The target is ribosomal protein L7Ae/L30e/S12e/Gadd45 from Peptococcaceae.

Target sequence: MLQPMYQLLGLACRAGKLVSGDLAVKDAVAGGKGKLLLIAGDCSERTSNNFKQLALKYKIPLLECSTKADLGGSIGKTPRSVAVVIGDDFAQGVLKAAENGGVSVVKL

Starting nanobody: QVQLVESGGGVVQPGRSLRLSCAASGSISSLDIIGWYRQAPGKQRELVASIIVQFDITNYADSVKGRFTISRDNSKNTMYLQMNSLKPEDTAVYYCYAKKIGSDGGEPGGQRTYWGQGTQVTVSS

Modelled complex:
Amino acid sequence: MLQPMYQLLGLACRAGKLVSGDLAVKDAVAGGKGKLLLIAGDCSERTSNNFKQLALKYKIPLLECSTKADLGGSIGKTPRSVAVVIGDDFAQGVLKAAENGGVSVVKL
Amino acid sequence: QVQLVESGGGVVQPGRSLRLSCAASGSISSLDIIGWYRQAPGKQRELVASIIVQFDITNYADSVKGRFTISRDNSKNTMYLQMNSLKPEDTAVYYCYAKKIGSDGGEPGGQRTYWGQGTQVTVSS
Repeated sequence: MLQPMYQLLGLACRAGKLVSGDLAVKDAVAGGKGKLLLIAGDCSERTSNNFKQLALKYKIPLLECSTKADLGGSIGKTPRSVAVVIGDDFAQGVLKAAENGGVSVVKL
Repeated sequence: QVQLVESGGGVVQPGRSLRLSCAASGSISSLDIIGWYRQAPGKQRELVASIIVQFDITNYADSVKGRFTISRDNSKNTMYLQMNSLKPEDTAVYYCYAKKIGSDGGEPGGQRTYWGQGTQVTVSS
């Protein structure tokens, strides 16, 4: 049921509206561009806490994906712990697809 | 290269309805995202409603949920925005838009966005 969510992440990446990796995500969020944060469910506790705090600070919705492999694979890359969507329409689409698949948004 | 032409804007009293149309010069079923933005005087352009075409996923801004409905007719290459219970805060220029995502060889910016010229909606007593 999460296939549309991951396909939309891939679409956002091809459109240039998604960045991944710790530093790139922090930079995009600090620059006011982040619209939706994604973290992998199997990332380290430190990584998870760092990006949950970042989402809270900038008031960005956050989704927990299943694994680093799934997140990375959806955007054609090696396993990724974090990503951020930077387009409003892409972010809303991903959120809706996640809700349709039974995944709750982590409200911060 | 897709051309988009809006129609249906106007001046209405609060509580009334308007239906906006956006005719596309090409097939809307081949686009990736279609929808509506609006821009009120002195404000940034904001997303009103969109359809993710491949999955038929519709989205709405919180300010319009329950009042506005986006729809499309693929056979007429036209999208619509039904705007009910209009408020003075809905006063804006409404733009239909469409996105096509292409292969870019892995570089960012592999999207093309098409905009209509806009149609004015004014809600006033």

All structures and outcomes here come from a structural model, so they are plausible predictions that no experiment has checked.

We begin with Gly105Leu in the binder's CDR3, numbering each chain sequentially. The mutation is predicted to be neutral. Neither glycine nor leucine makes a lasting contact with the target, so the added hydrophobic side chain apparently has nothing to bury itself against. The starting nanobody remains the parent, the best design so far, on which we build.

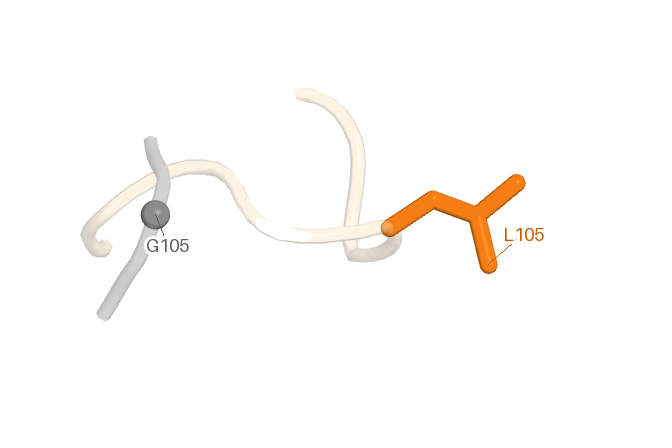
Gly105Leu, with the old binder laid onto the new pose; close-ups show the old side chain in gray, the new in orange and target residues in blue, though none is near enough here. Throughout, dashed lines are the polar contacts of just the one model drawn; the discussion ignores those that don't recur across predictions.

In CDR2, we try Phe55Thr, and predicted affinity decreases sharply. The phenylalanine ring lies against Pro4, Gln7 and Leu8 on the target's N-terminal helix. With threonine, the binder cannot be placed reliably, probably because a short, polar side chain cannot cover that surface.

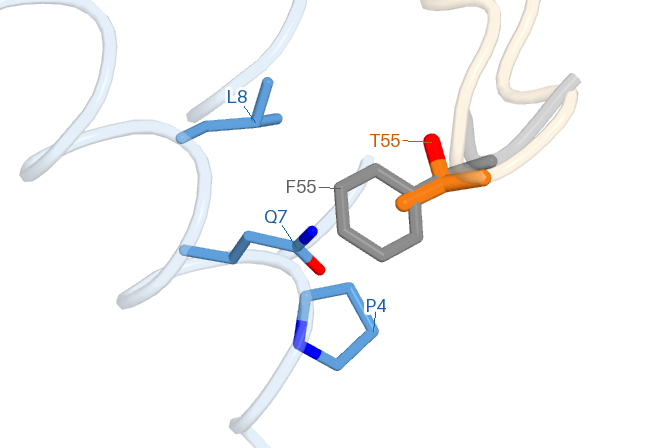
Phe55Thr with target Pro4, Gln7 and Leu8.

Ile52Thr, in the same loop, is predicted to be strongly deleterious. Isoleucine rests on target Leu8 and Gly93, where the lack of a side chain lets a nonpolar group approach the helix closely. Threonine keeps the branched shape but is smaller and carries a hydroxyl. That may suit this spot poorly, although the pose is too uncertain to tell.

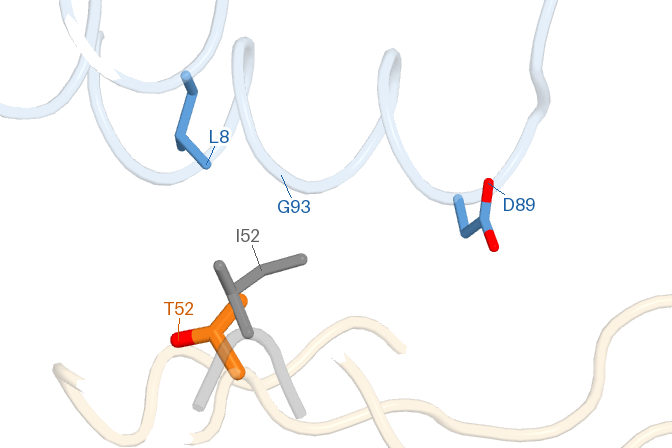
Ile52Thr, laid onto the parent's pose, with target Leu8, Asp89 and Gly93.

The next design combines Asp32Gly in CDR1 with Ile101Leu and Pro108Val in CDR3. Predicted binding is much weaker. In the parent, Asp32 meets target Leu11, Ile101 covers target Leu11, Arg14 and Ala15, and Pro108 grazes target Gly16. The variant has no dependable pose. Adding a glycine and removing a proline could loosen the loops, but we cannot separate the three effects.

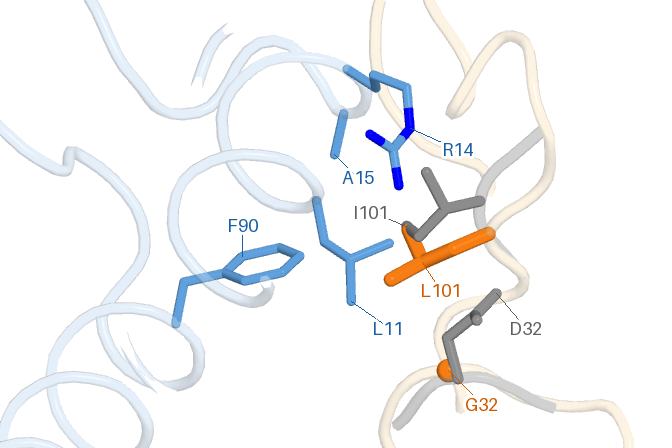
Ile101Leu and Asp32Gly with target Leu11, Arg14, Ala15 and Phe90.

With Asp32Glu, Phe55Gly and Gly109Asp together, predicted affinity falls steeply. Again the model cannot settle on a complex. Losing the ring at binder position 55 is a plausible cause, given the threonine result, but this design also lengthens the side chain on target Leu11 and puts a charge near target Ala15 and Gly16.

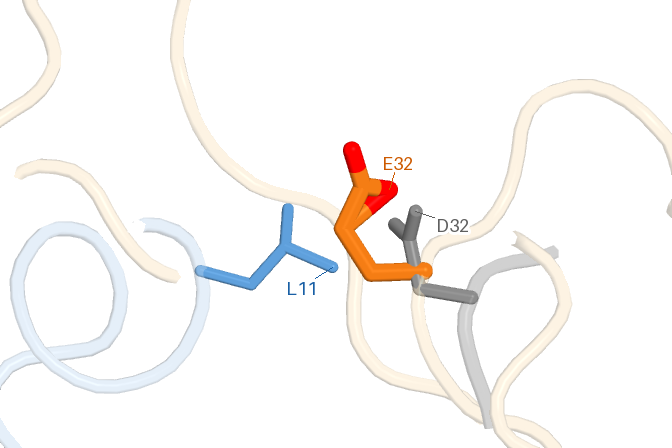
Asp32Glu with target Leu11.

Now take Gln111Glu, in CDR3, which is predicted to be beneficial. Both side chains lie against target Ala15, so the contacts alone do not explain the gain. Glutamate has nearly the shape of glutamine but carries a negative charge, and attraction to nearby target Lys17 is a reasonable inference. This design becomes the parent.

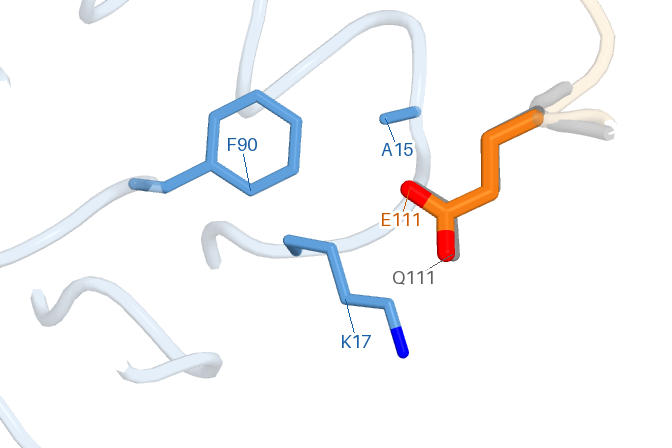
Gln111Glu with target Ala15, Lys17 and Phe90.

Next door, Gly110Asn leaves predicted affinity about the same. The glycine's backbone forms a hydrogen bond with the backbone of target Arg14, whereas asparagine only brushes target Arg14 and Ala15. That bond seems dispensable, but with no advantage to the mutation, we keep glycine.

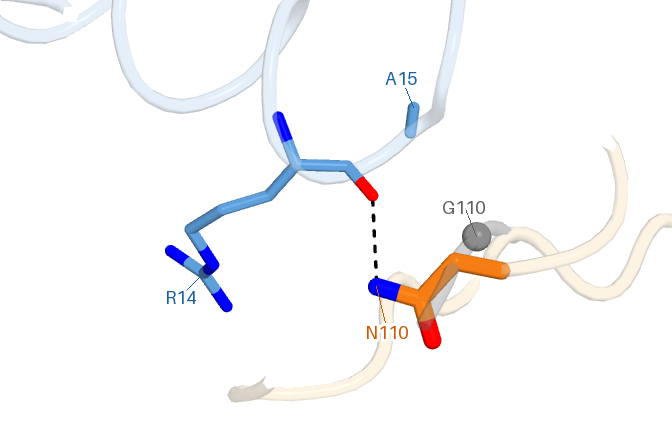
Gly110Asn with target Arg14 and Ala15.

Back in CDR2, Ile52Leu gives weaker predicted binding. Leucine still reaches target Leu8 and Gly93, but a hydrogen bond between binder Gln54 and target Gln7 disappears, perhaps because the different branching nudges the loop. Taken with threonine, this suggests that position 52 needs isoleucine's shape as well as its hydrophobicity.

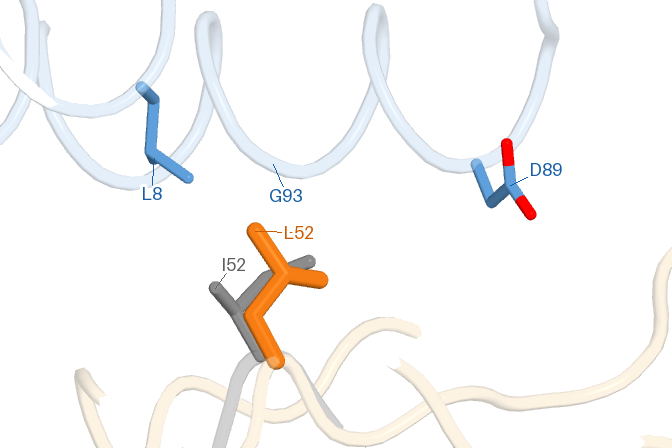
Ile52Leu with target Leu8, Asp89 and Gly93.

We then combine Phe55Tyr, Thr58Ser and Ile101Val, and predicted affinity increases. Tyrosine keeps a ring on target Pro4 and Gln7 while giving up Leu8. Serine, like threonine, only skims target Lys96. Valine holds on to target Leu11, Arg14 and Ala15 but loses isoleucine's contact with target Phe90, which binder Lys99 now reaches.

The bond from binder Gln54 to target Gln7 is lost here too, so that loss alone is a doubtful explanation for the previous design. The contacts do not single out any mutation for credit, and all three pass into the new parent.

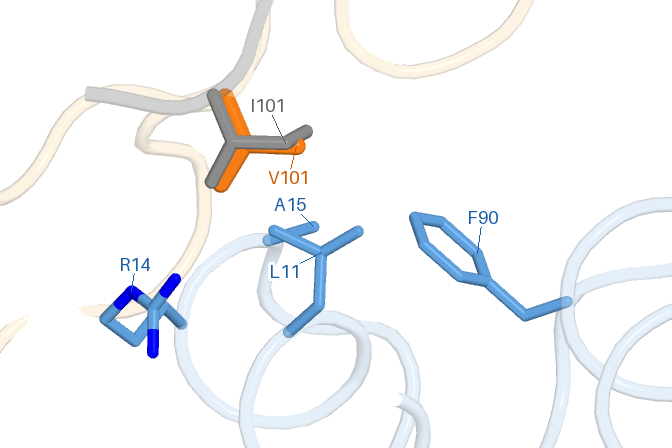
Ile101Val with target Leu11, Arg14, Ala15 and Phe90.

Tyr55Phe, Val101Ile and Glu111Gln restore three starting residues, and the combination is predicted to be highly deleterious. Phenylalanine touches the same residues as tyrosine, and isoleucine regains target Phe90. However, glutamine cannot make the salt bridge that Glu111 forms with target Lys17 in this parent. Binder Asp32 also leaves target Leu11, and binder Lys99 leaves target Phe90. The result fits a useful charge at position 111, without isolating it.

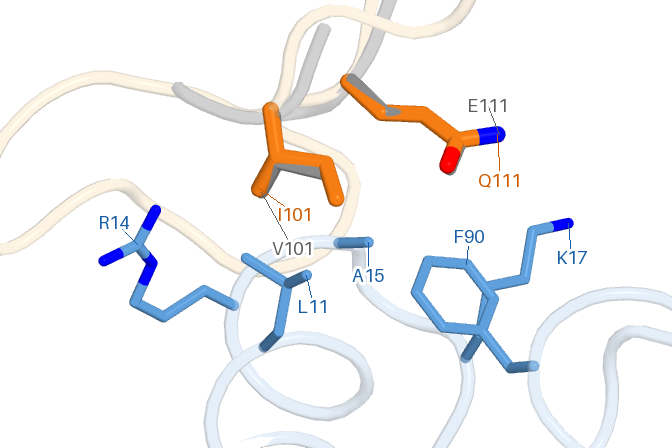
Val101Ile and Glu111Gln with target Leu11, Arg14, Ala15, Lys17 and Phe90.

For Ser50Asn, Ser58Thr and Gly102Ser, predicted binding is far weaker. Before and after, these positions make only glancing contact with target Asp89, Lys96 and Arg14, respectively. The binder's framework residue Leu47 does come away from target Asp88, but the contacts hardly account for so large a drop.

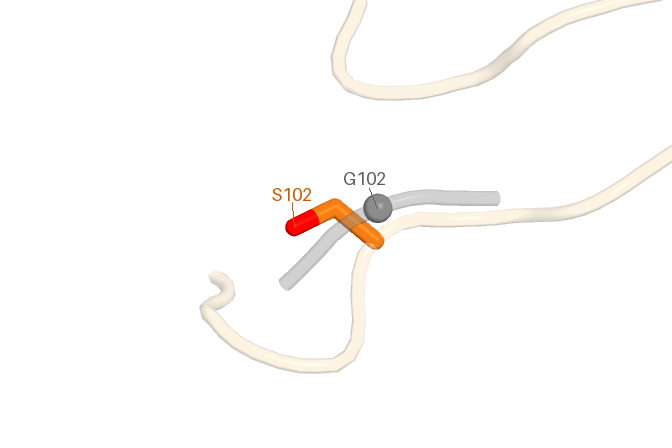
Gly102Ser, with no target residue close enough to draw.

In CDR1, Ile33Leu is predicted to be neutral. Either isomer sits against target Asp89 and Phe90, so this site appears less particular about branching than position 52. A hydrogen bond appears between binder Asn59 and target Gln92 without a clear overall gain, and the parent keeps Ile33.

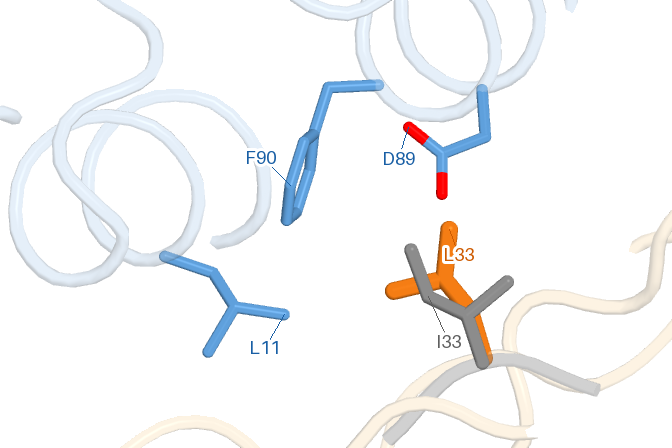
Ile33Leu with target Leu11, Asp89 and Phe90.

Another design brings together Tyr55Gly, Asn59Phe and Val101Ile. Its predicted affinity is much lower. Phenylalanine adds target Asp89 and Gly93 to the Gln92 and Lys96 that asparagine touches, and isoleucine reaches target Phe90. But glycine leaves target Pro4 and Gln7 without their ring, while binder Ile52 and Ile57 lose target Gly93 and Ala97, respectively. New contacts in one place apparently do not make up for disrupted packing along CDR2.

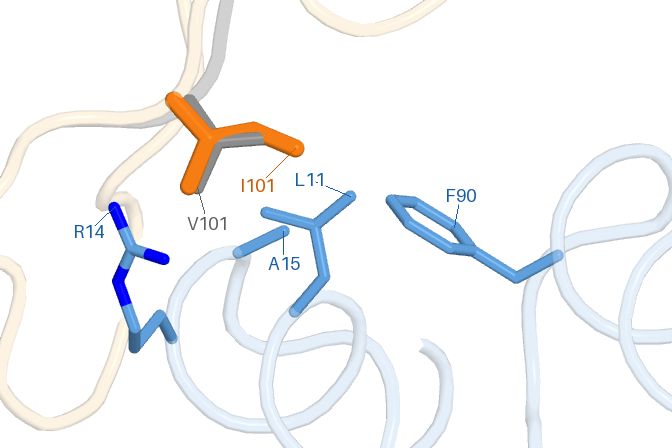
Val101Ile with target Leu11, Arg14, Ala15 and Phe90.

With Ser50Ile alone, in CDR2, predicted binding is stronger. Serine scarcely reaches target Asp89, whereas isoleucine nestles against both Asp89 and Gln92. Even polar residues have carbon atoms to pack against, and the larger side chain probably fills a gap beside them. Binder Asn59 also gains hydrogen bonds to the side chain and backbone of target Gln92, and binder Val101 now touches target Phe90. We carry this design forward as the parent.

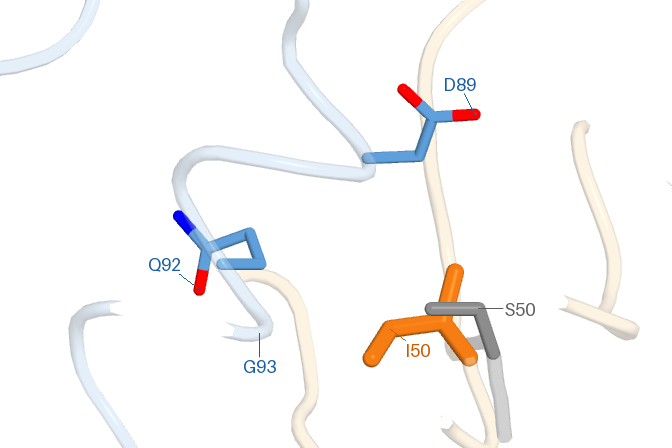
Ser50Ile with target Asp89, Gln92 and Gly93.

Staying in CDR2, we make Ile50Leu, Ile57Val and Asn59Leu, and see a large decrease in predicted affinity. The binder shifts on the target. Leu50 only grazes target Gly93, and position 57 moves from target Lys96 and Ala97 to Pro4. Leu59, whose side chain cannot hydrogen-bond to target Gln92, ends up on target Pro4 and Ala97. Binder Ile33 loses target Asp89 and Phe90 as well, suggesting that the original trio helps set the whole binder's orientation.

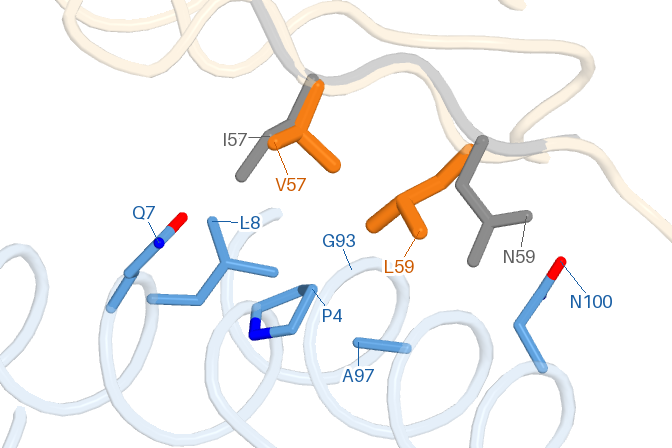
Asn59Leu and Ile57Val, with the old binder laid onto the new pose, near target Pro4, Gln7, Leu8, Gly93, Ala97 and Asn100.

Ile33Val, Tyr55Met and Asn59Ser are together predicted to be severely deleterious. The binder moves to a different surface, with Val33 on target Ala30, Met55 on target Lys57 and Ser59 hydrogen-bonded to target Asp22. Shortening two side chains and removing a ring probably leaves too little to hold the original site.

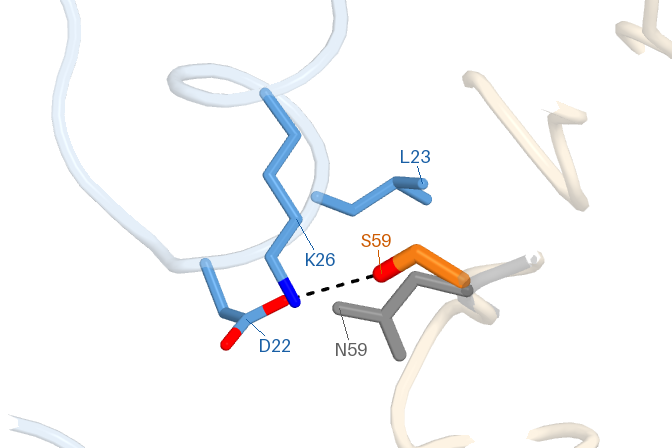
Asn59Ser, with the old binder laid onto the new pose, near target Asp22, Leu23 and Lys26.

When we introduce Ile33Leu, Ile50Leu and Ile57Gln, predicted binding weakens greatly. Leu33 preserves its contacts, and Gln57 stays on target Lys96 and Ala97 while adding a hydrogen bond to the backbone of target Gly93. But Leu50 retains only target Asp89, binder Asn59 loses packing and a hydrogen bond with target Gln92, and binder Leu47 leaves target Asp88. Since Ile33Leu alone looks neutral in an earlier parent, suspicion falls on the other two mutations.

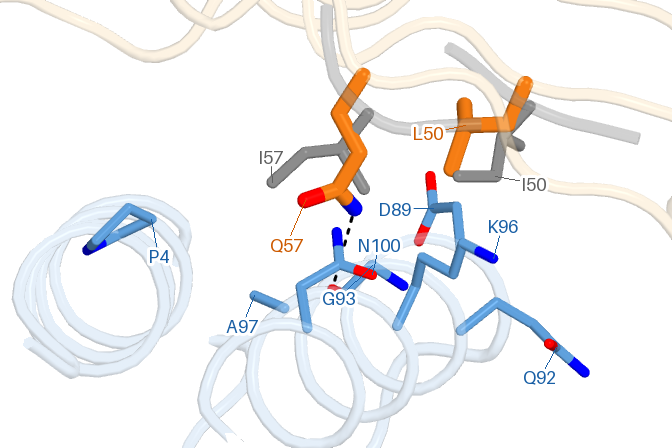
Ile57Gln and Ile50Leu with target residues including Asp89, Gln92, Gly93, Lys96 and Ala97.

The best design overall therefore carries Ser50Ile, Phe55Tyr, Thr58Ser, Ile101Val and Gln111Glu. Its predicted binding is far stronger than that of the starting nanobody, and its interface is modelled with confidence.

Final nanobody: QVQLVESGGGVVQPGRSLRLSCAASGSISSLDIIGWYRQAPGKQRELVAIIIVQYDISNYADSVKGRFTISRDNSKNTMYLQMNSLKPEDTAVYYCYAKKVGSDGGEPGGERTYWGQGTQVTVSS

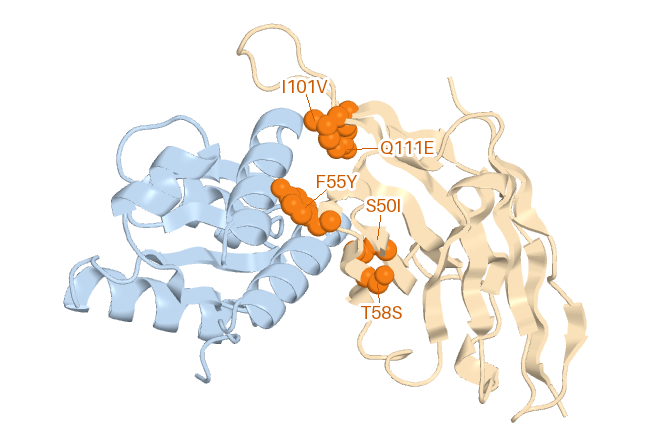
The final complex, with the target in pale blue, the binder in pale orange and the side chains that differ from the start as orange spheres.

So what does this target want from a binder? The predictions favor closely fitted, largely nonpolar packing across its helices. On target Pro4 and Gln7, they favor an aromatic ring at binder position 55. Along the target surface from Asp89 to Ala97, they favor isoleucines at binder positions 50, 52 and 57, with Asn59 hydrogen-bonding to target Gln92, although the evidence for 57 and 59 comes only from combined mutations. Binder position 33 accepts isoleucine or leucine.

In CDR3, the favored design has a compact valine at 101 against target Leu11, Arg14, Ala15 and Phe90, and a glutamate at 111 near target Lys17. Binder Leu47, Tyr97 and Lys99 engage target Asp89 through packing, a hydrogen bond and a salt bridge, respectively, though no mutation tests them.

The predictions argue against removing the ring at 55, changing the shape or polarity of Ile52, and disturbing the packing and hydrogen bonds around target Gln92, even in exchange for new contacts elsewhere.